The target was the ribosomal processing cysteine protease Prp from Negativicutes.

Target sequence: MITVEITRDSVQRIVQFQVKGHSGSAPRGKDIICAGVSALTQSALLGLSQYLNRTIRWQAADGLLSMELCNLPDDQTSAVLETMLLGLKEIVKLEPDYVRIVEYRR

Starting minibinder: DSSAEEFYESFKRIFRNMIKDLEESGDTEAAELVSEKFAEFEEAVKEDGDNPLEIYVLFLEAIVGFVREFIEKSR

Predicted complex (target, then binder):
């Protein structure tokens, strides 16, 4: 089970996400789902850091990937993160018993 | 310009690493599908990838696409 946790601020902009339960030893048929989720979330990190040059705090270890914006979100960071979330929602539709999204408010 | 080109190269590296990892895991069928989507992504960038956001959207579409196709083939 992969759980994507999204944290939004008081104006509903994404400020942080975590991906839990991702593992390189997933059962056959789930490896590609794990690869897809990993690719979408890692590409968002690249979009924030390399394209937008925003300062982010991130870590990747033991089936956990997390990212937090160090500064206030804006329209450009939201475009990247909301696009990531749209892609993740498509994967959830394909495998709702294996991938889920949970949202929190900060 | 050079930042968009570096961004594009980073996405290509993600594809290459995914293929390598799938091949090393013995998931050759999935690796072949990802390779096919990588080629489609490269072609789409040539046609429509004028800026980094467009490249990012094309990348996301490719990722969702191969997950969908793999699941449909696996039934």
């Amino acid at each position: 089970m992969i759980t994507v946790e999204i944290t939004r601020d008081s104006v509903q902009r994404i400020v942080q996400f975590q991906v839990k339960g991702h593992s390189g030893s997933a059962p056959r048929g789930k490896d590609i789902i794990c690869a897809g989720v990993s690719a979408l979330t890692q590409s968002a990190l690249l979009g924030l850091s390399q394209y937008l040059n925003r300062t982010i705090r991130w870590q990747a270890a033991d089936g956990l990937l997390s990212m937090e914006l160090c500064n206030l979100p804006d329209d450009q960071t939201s475009a990247v993160l909301e696009t990531m979330l749209l892609g993740l929602k498509e994967i959830v539709k394909l495998e709702p018993d294996y991938v889920r999204i949970v949202e929190y408010r900060r | 310009d050079s930042s968009a080109e570096e961004f594009y190269e980073s996405f290509k590296r993600i594809f290459r690493n995914m293929i390598k990892d799938l091949e090393e895991s013995g998931d050759t069928e999935a690796a072949e599908l990802v390779s096919e989507k990588f080629a489609e992504f490269e072609e789409a960038v040539k046609e429509d990838g004028d800026n980094p956001l467009e490249i990012y959207v094309l990348f996301l579409e490719a990722i969702v696409g191969f997950v969908r196709e793999f699941i449909e083939k696996s039934r």

Nothing was measured: every structure and outcome below is a computational prediction.

## Round 1

The starting binder, the first parent sequence, received F11V, Y56F, F59M and R68L. Its three aromatic residues all touched target S43, Y56 also hydrogen-bonded to the backbone of target V80, and R68 formed a salt bridge with target E90.

Were the binder to take on these substitutions, the predicted result would be weaker binding. No reliable pose emerged. Losing aromatic packing and polar anchors together may have been too costly.

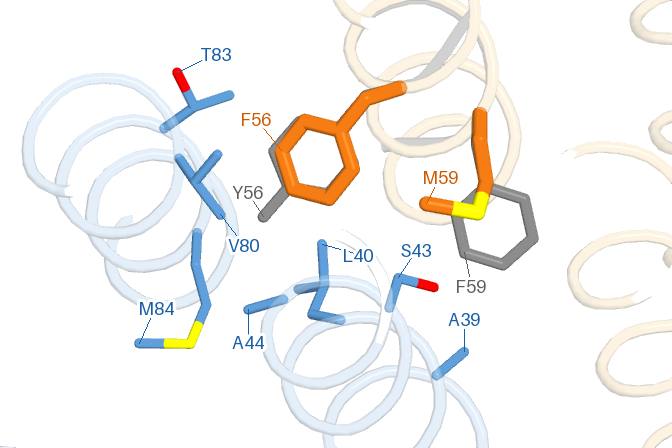
Y56F and F59M near target S43 and V80, with old side chains gray, new ones orange and target residues blue. Here and below, any dashes link polar atoms that lie close in one sampled model; the discussion ignores those that don't recur across predictions.

## Round 2

D27Y, P52I, L60W and I63M replaced residues touching, respectively, target D31, Y51, L40/T83 and G36/A39/L40.

For this variant, modelled association was disfavored relative to the parent sequence. Its placement was uncertain, though crowding around target L40 was one possible cause.

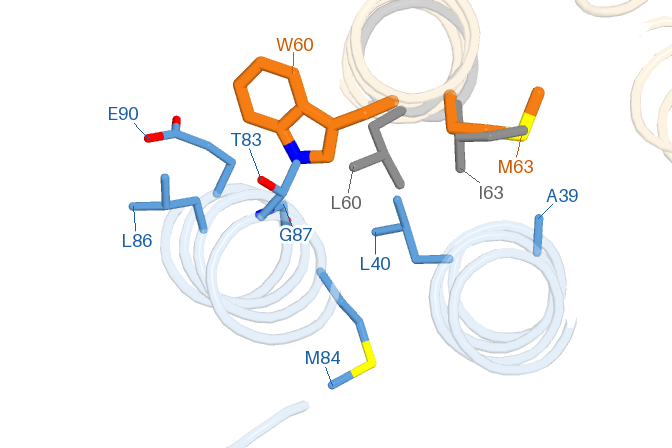
L60W and I63M near target A39, L40 and T83.

## Round 3

M18I and L60F came together. Binder M18 had grazed target A35 and A39, while L60 lay against target L40 and T83.

Predicted affinity was maintained, and the parent sequence stayed. I18 settled against both alanines and F60 added target G87, but binder Y56 lost its hold on target V80. The gains and losses may have cancelled.

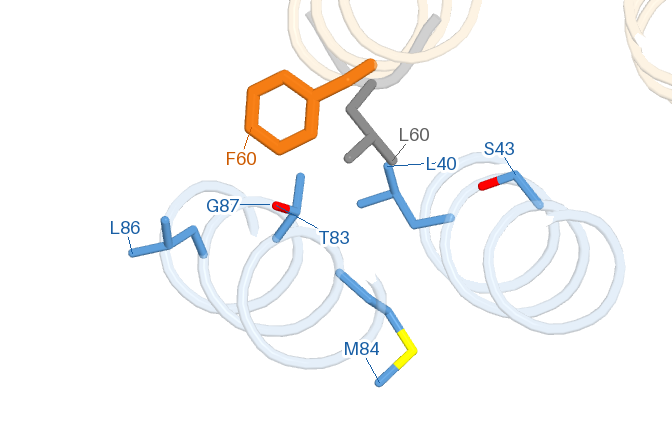
L60F near target L40, T83 and G87.

## Round 4

F7V changed a first-helix residue that rested on target L46, G47 and Y51.

The computed binding outlook was negative, with no dependable pose. Valine was probably too short to cover the patch that a flat ring had spanned.

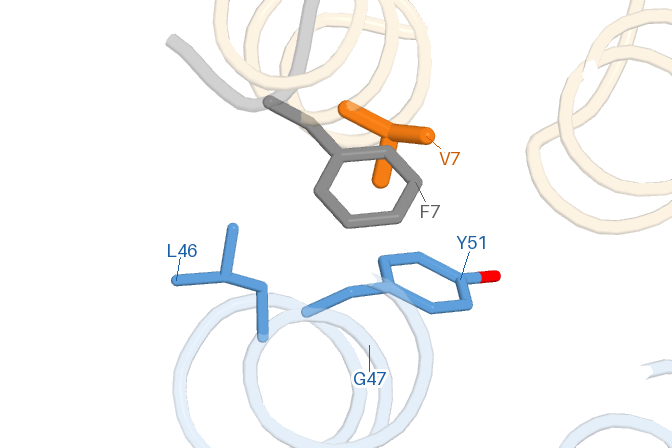
F7V beside target L46, G47 and Y51.

## Round 5

L60V and F70Y altered the binder's third helix, where L60 met target L40 and T83 and F70 met target I32.

With this pair adopted, the predicted result was a large improvement in binding, and the variant became the parent sequence. V60 kept both partners and Y70 added target G29. Binder Y56 now hydrogen-bonded to target S43 and the L40 and A44 backbones, although binder S10 lost target L46 and Q50. The smaller valine may have let the helix seat differently, but neither substitution was tested alone.

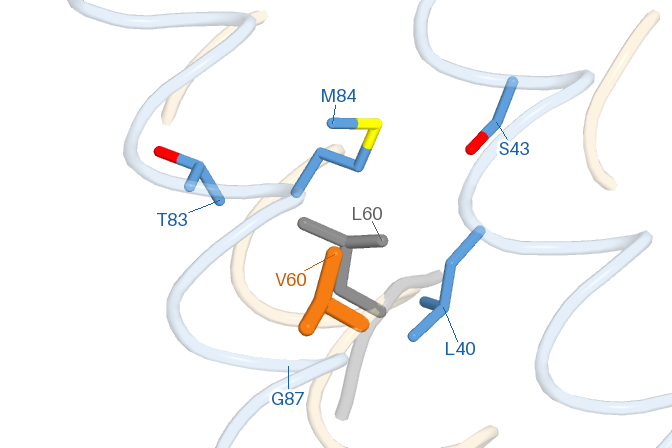
L60V near target L40, S43 and T83.

## Round 6

M18W replaced a residue now resting on target A35 and A39, and A30I a second-helix residue skimming target I32.

Modelled association was on par with the parent sequence, which was retained. W18 traded target A39 for I32, while I30 stayed peripheral, so the extra bulk apparently added little.

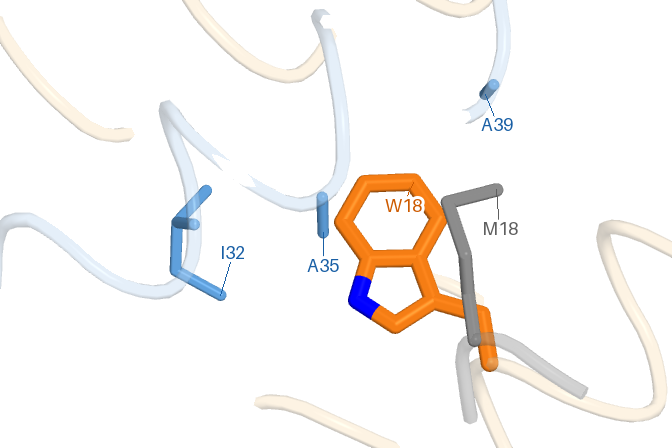
M18W beside target I32, A35 and A39.

## Round 7

A4Y, Y56F, F59Q and V60I changed residues contacting, respectively, target Y51, the L40/S43/A44 region, A39/S43 and L40/T83.

Predicted affinity decreased sharply from that of the parent sequence. Y4 found no stable partner, F56 could not make tyrosine's hydrogen bonds, Q59 hardly reached target S43, and I60 lost target T83. Thinner packing at the center of the interface was a plausible cause.

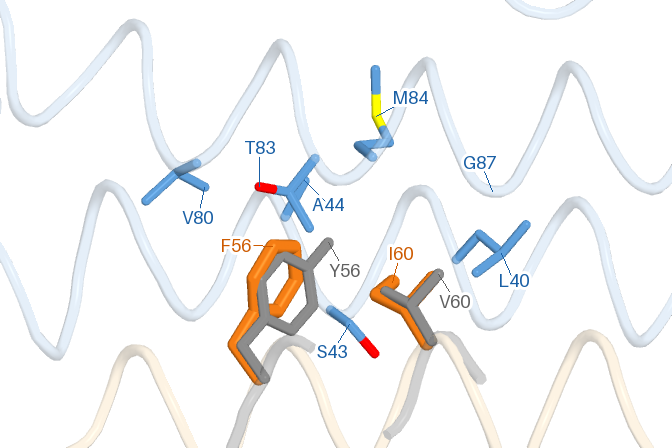
Y56F and V60I near target L40, S43 and T83.

## Round 8

Next came S3N, L53V, V60T and I63M. Binder S3 had brushed target Q50 and Y51, L53 touched target A79, and V60 and I63 shared target L40.

The computed binding outlook was strongly negative, and the binder had no well-defined placement. A polar threonine and a flexible methionine may have suited the nonpolar surface around target L40 poorly.

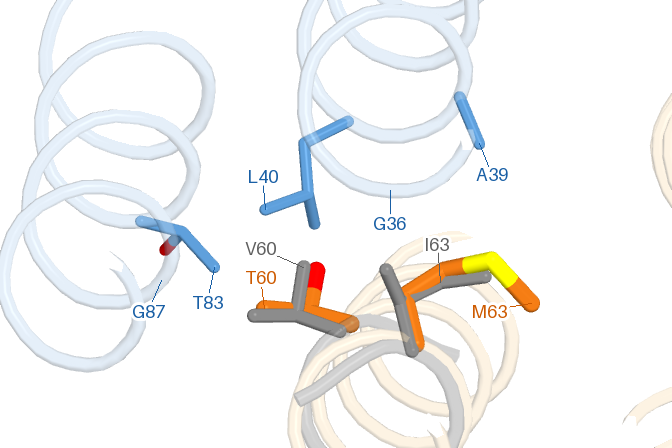
I63M and V60T near target G36, A39 and L40.

## Round 9

F7Y added a hydroxyl to the ring lying on target L46, G47 and Y51.

Were the binder to take on F7Y, essentially no change in binding would be expected, and it was not kept. Y7 preserved the packing and hydrogen-bonded to the backbone of target S43. Set beside F7V, this suggested that the ring was what mattered.

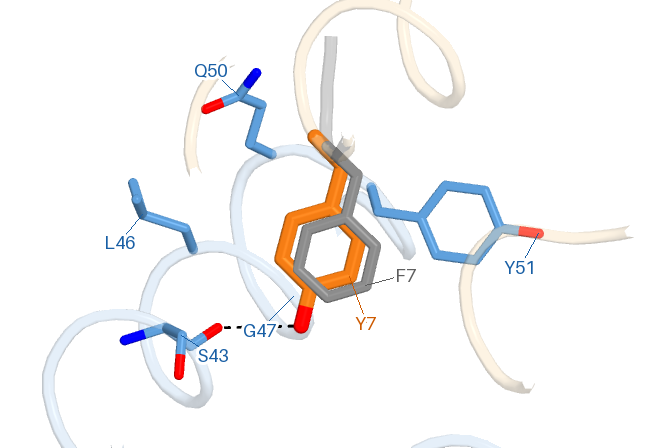
F7Y beside target S43, L46 and Y51.

## Round 10

R75E reversed the charge of the binder's last residue, which formed a salt bridge with target E95.

Predicted association matched that of the parent sequence, which stayed. E75 made no lasting contact. A salt bridge at a mobile, solvated chain end was probably worth little.

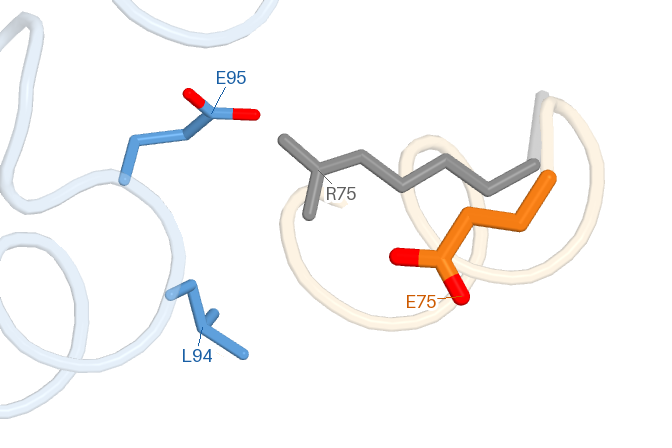
R75E near target L94 and E95.

## Round 11

A4F and I63L were paired. Binder A4 had touched target Y51, and I63 covered target G36, A39 and L40.

Computed affinity fell steeply. F4 lost steady contact, L63 no longer reached target G36, and binder Y56 lost hydrogen bonds to target S43 and A44. Isoleucine's shape may have fitted better, although bulk at binder position 4 could equally have been responsible.

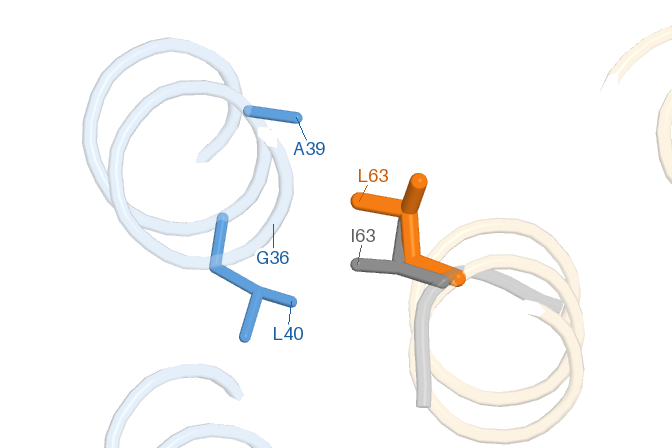
I63L beside target G36, A39 and L40.

## Round 12

L22F changed a first-helix residue that only brushed target D31.

The predicted binding outlook was positive, and L22F joined the parent sequence. The ring lay against target I32 and A35. That added nonpolar packing apparently outweighed losses elsewhere, including the contact of binder M18 with target A39.

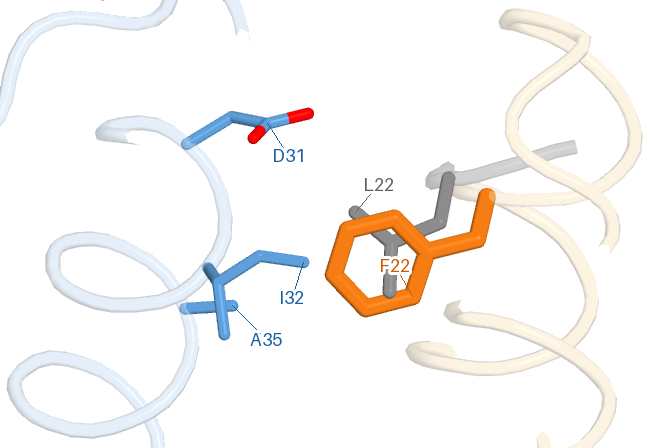
L22F beside target D31, I32 and A35.

## Round 13

S74N altered the end of the third helix, where serine had no consistent target partner.

Adopting it would leave predicted binding about the same, and it was not carried forward. N74 also lacked a partner, probably lying too far from the target to matter.

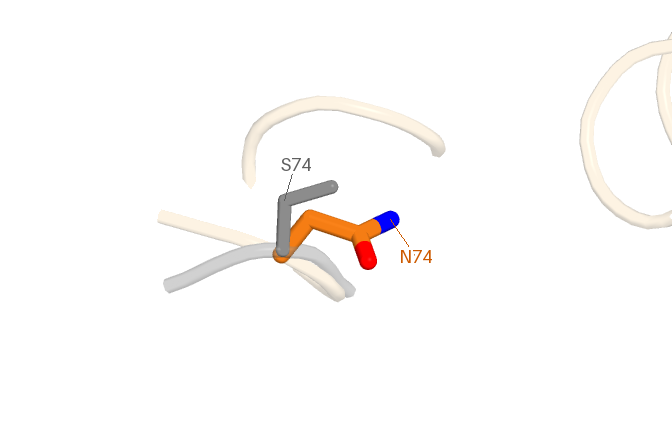
S74N, with no target residue close enough to draw.

## Round 14

Y56F, F59I, I63K and R75D were combined. Binder Y56, F59 and I63 lined the target helix from G36 to A44, while R75 by now had no regular contact.

Modelled association was strongly disfavored relative to the parent sequence, and no trustworthy pose was found. Placing lysine's charge against a nonpolar surface was a likely contributor.

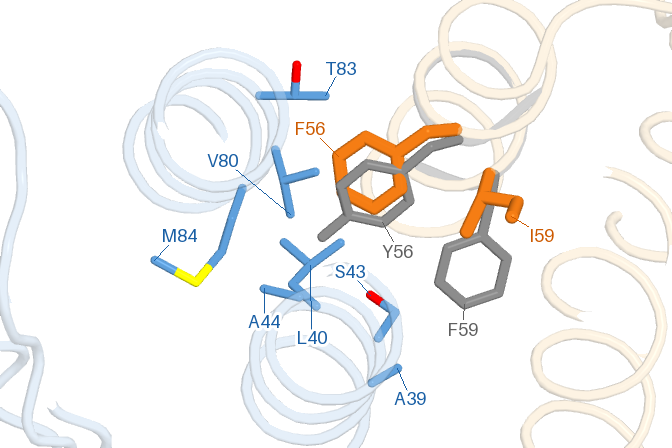
Y56F and F59I, overlaid on the parent sequence's pose, near target A39, S43 and V80.

## Round 15

F22N replaced the ring on target I32 and A35, and L53F a leucine then touching target Y51.

Predicted affinity held level, leaving the parent sequence in place. N22 scarcely reached target I32, whereas F53 spanned target Y51 and A79. Packing gained at one end of the interface may have offset that lost at the other.

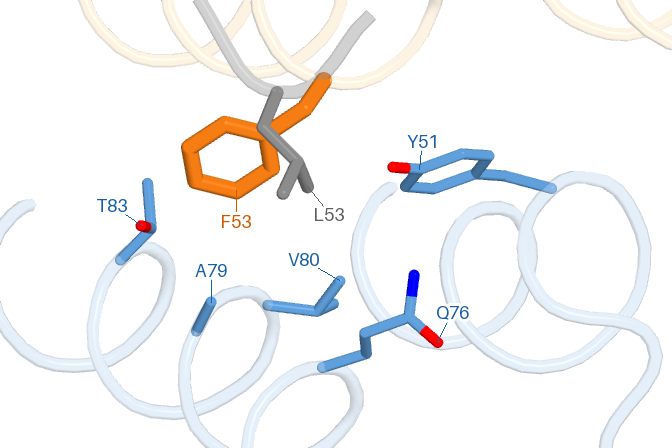
L53F near target Y51 and A79.

## Round 16

F11L, F59W, I63P and V67F followed. Binder F11 and F59 had shared target S43, I63 covered target G36, A39 and L40, and V67 touched target L94.

The computed binding outlook was markedly negative, without a credible bound arrangement. Proline probably disrupted the third helix, and the larger rings may have added crowding.

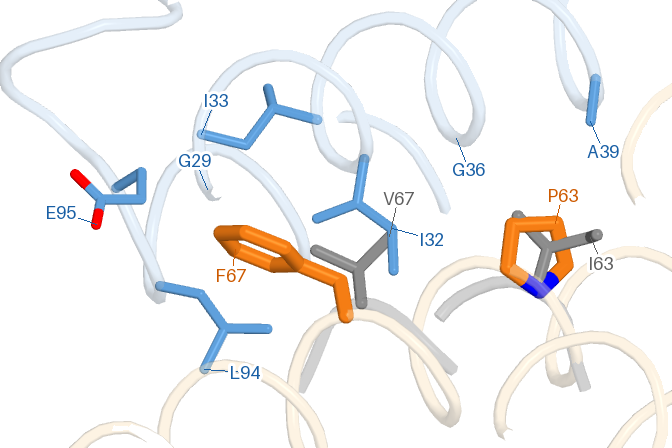
V67F and I63P near target I32, G36 and L94.

## Round 17

F22V and V60F exchanged the side chains facing target I32/A35 and L40/T83.

Were the binder to carry both, a large loss of binding would be predicted. V22 kept only target I32. F60 added target M84 and G87, but binder Y56 lost hydrogen bonds to target L40 and S43. Phenylalanine had seemed comparable to leucine in round 3, so it may have erased an advantage of valine, compounded by the lost ring at binder position 22.

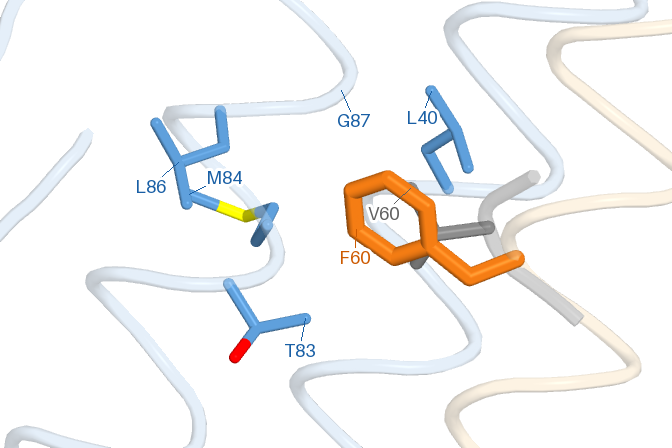
V60F near target L40, T83, M84 and G87.

## Round 18

S10G, F11L, D27N and Y56L came together. Binder S10 had grazed target L46, F11 touched target S43, and loop residue D27 sat near the likewise negative target D31. Y56 hydrogen-bonded to target L40, S43 and A44.

Predicted association was favored, and this variant became the parent sequence. N27 hydrogen-bonded to target D31 and touched target R28. L56 packed against target S43, V80 and T83 without hydrogen bonds, while G10 and L11 kept their predecessors' contacts. Binder I14 gained target Q42 and L46. Relief of charge repulsion plausibly helped, though its share could not be isolated.

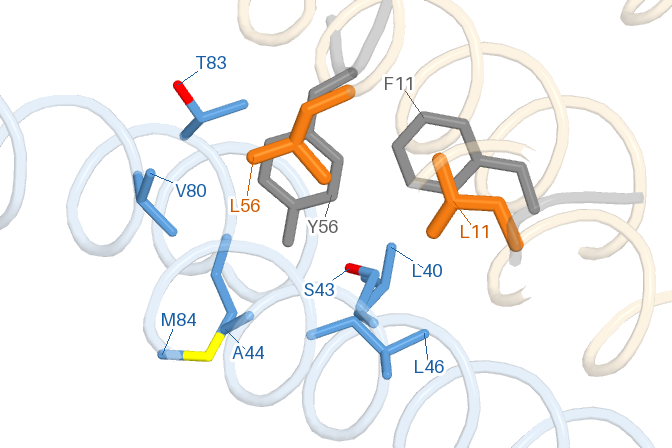
Y56L and F11L near target S43, V80 and T83.

## Round 19

L11F, L53S, F59M and V67E replaced residues touching, respectively, target S43, A79, A39/S43 and I32/L94.

Computed affinity decreased relative to the parent sequence. F11 kept target S43, but S53 and M59 made only glancing contacts, and binder N27 lost its hydrogen bond. E67 hydrogen-bonded to the backbone of target G36 amid target I32, I33 and I91. Burying a charge among isoleucines may have cost more than that bond returned.

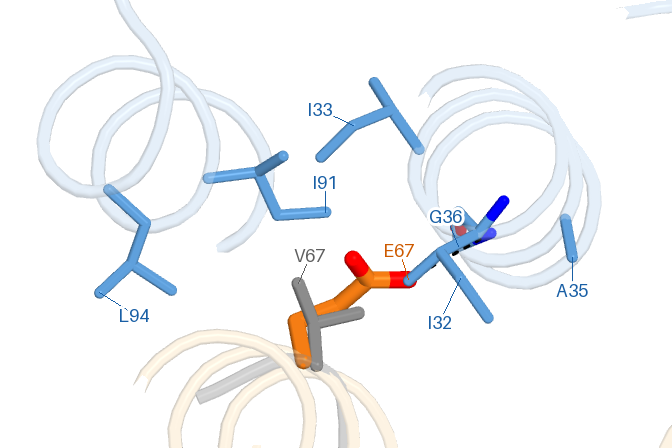
V67E near target I32, I33, G36 and I91.

## What the predictions favored

The best design came from round 18 and carried S10G, F11L, L22F, D27N, Y56L, L60V and F70Y. It was predicted to bind far better than the start, with a confidently modelled interface.

Final sequence: DSSAEEFYEGLKRIFRNMIKDFEESGNTEAAELVSEKFAEFEEAVKEDGDNPLEILVLFVEAIVGFVREYIEKSR

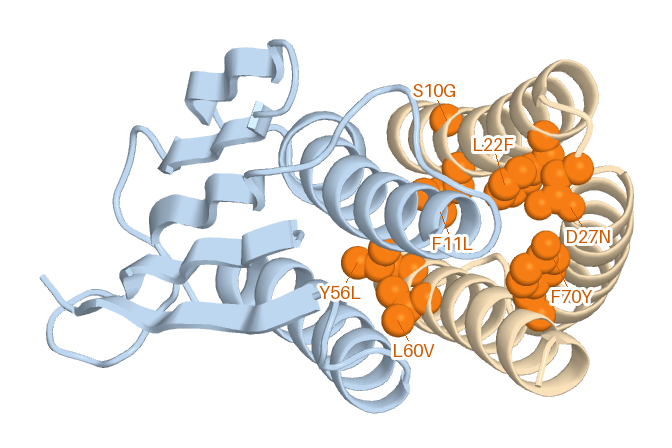
The final complex, with the target pale blue, the binder pale orange and substituted side chains as orange spheres.

The predictions favored a mostly nonpolar face on the binder's first and third helices. At its center, L56, F59, a compact V60 and I63 covered the target surface around A39, L40, S43 and T83, where tyrosine's hydrogen bonds were dispensable. On the flanks, they favored an aromatic ring at binder position 7 for target L46, G47 and Y51, and phenylalanine at 22 for target I32 and A35. The best design also placed neutral N27 beside target D31 and kept R68 paired with target E90. Binder positions 18, 30, 74 and 75 tolerated the substitutions tried.

The predictions argued against shrinking binder position 7 to valine. They also disfavored every variant that replaced F59 or I63, put a ring at position 4, or brought a charge to 63 or 67, although those changes were only tried in combination.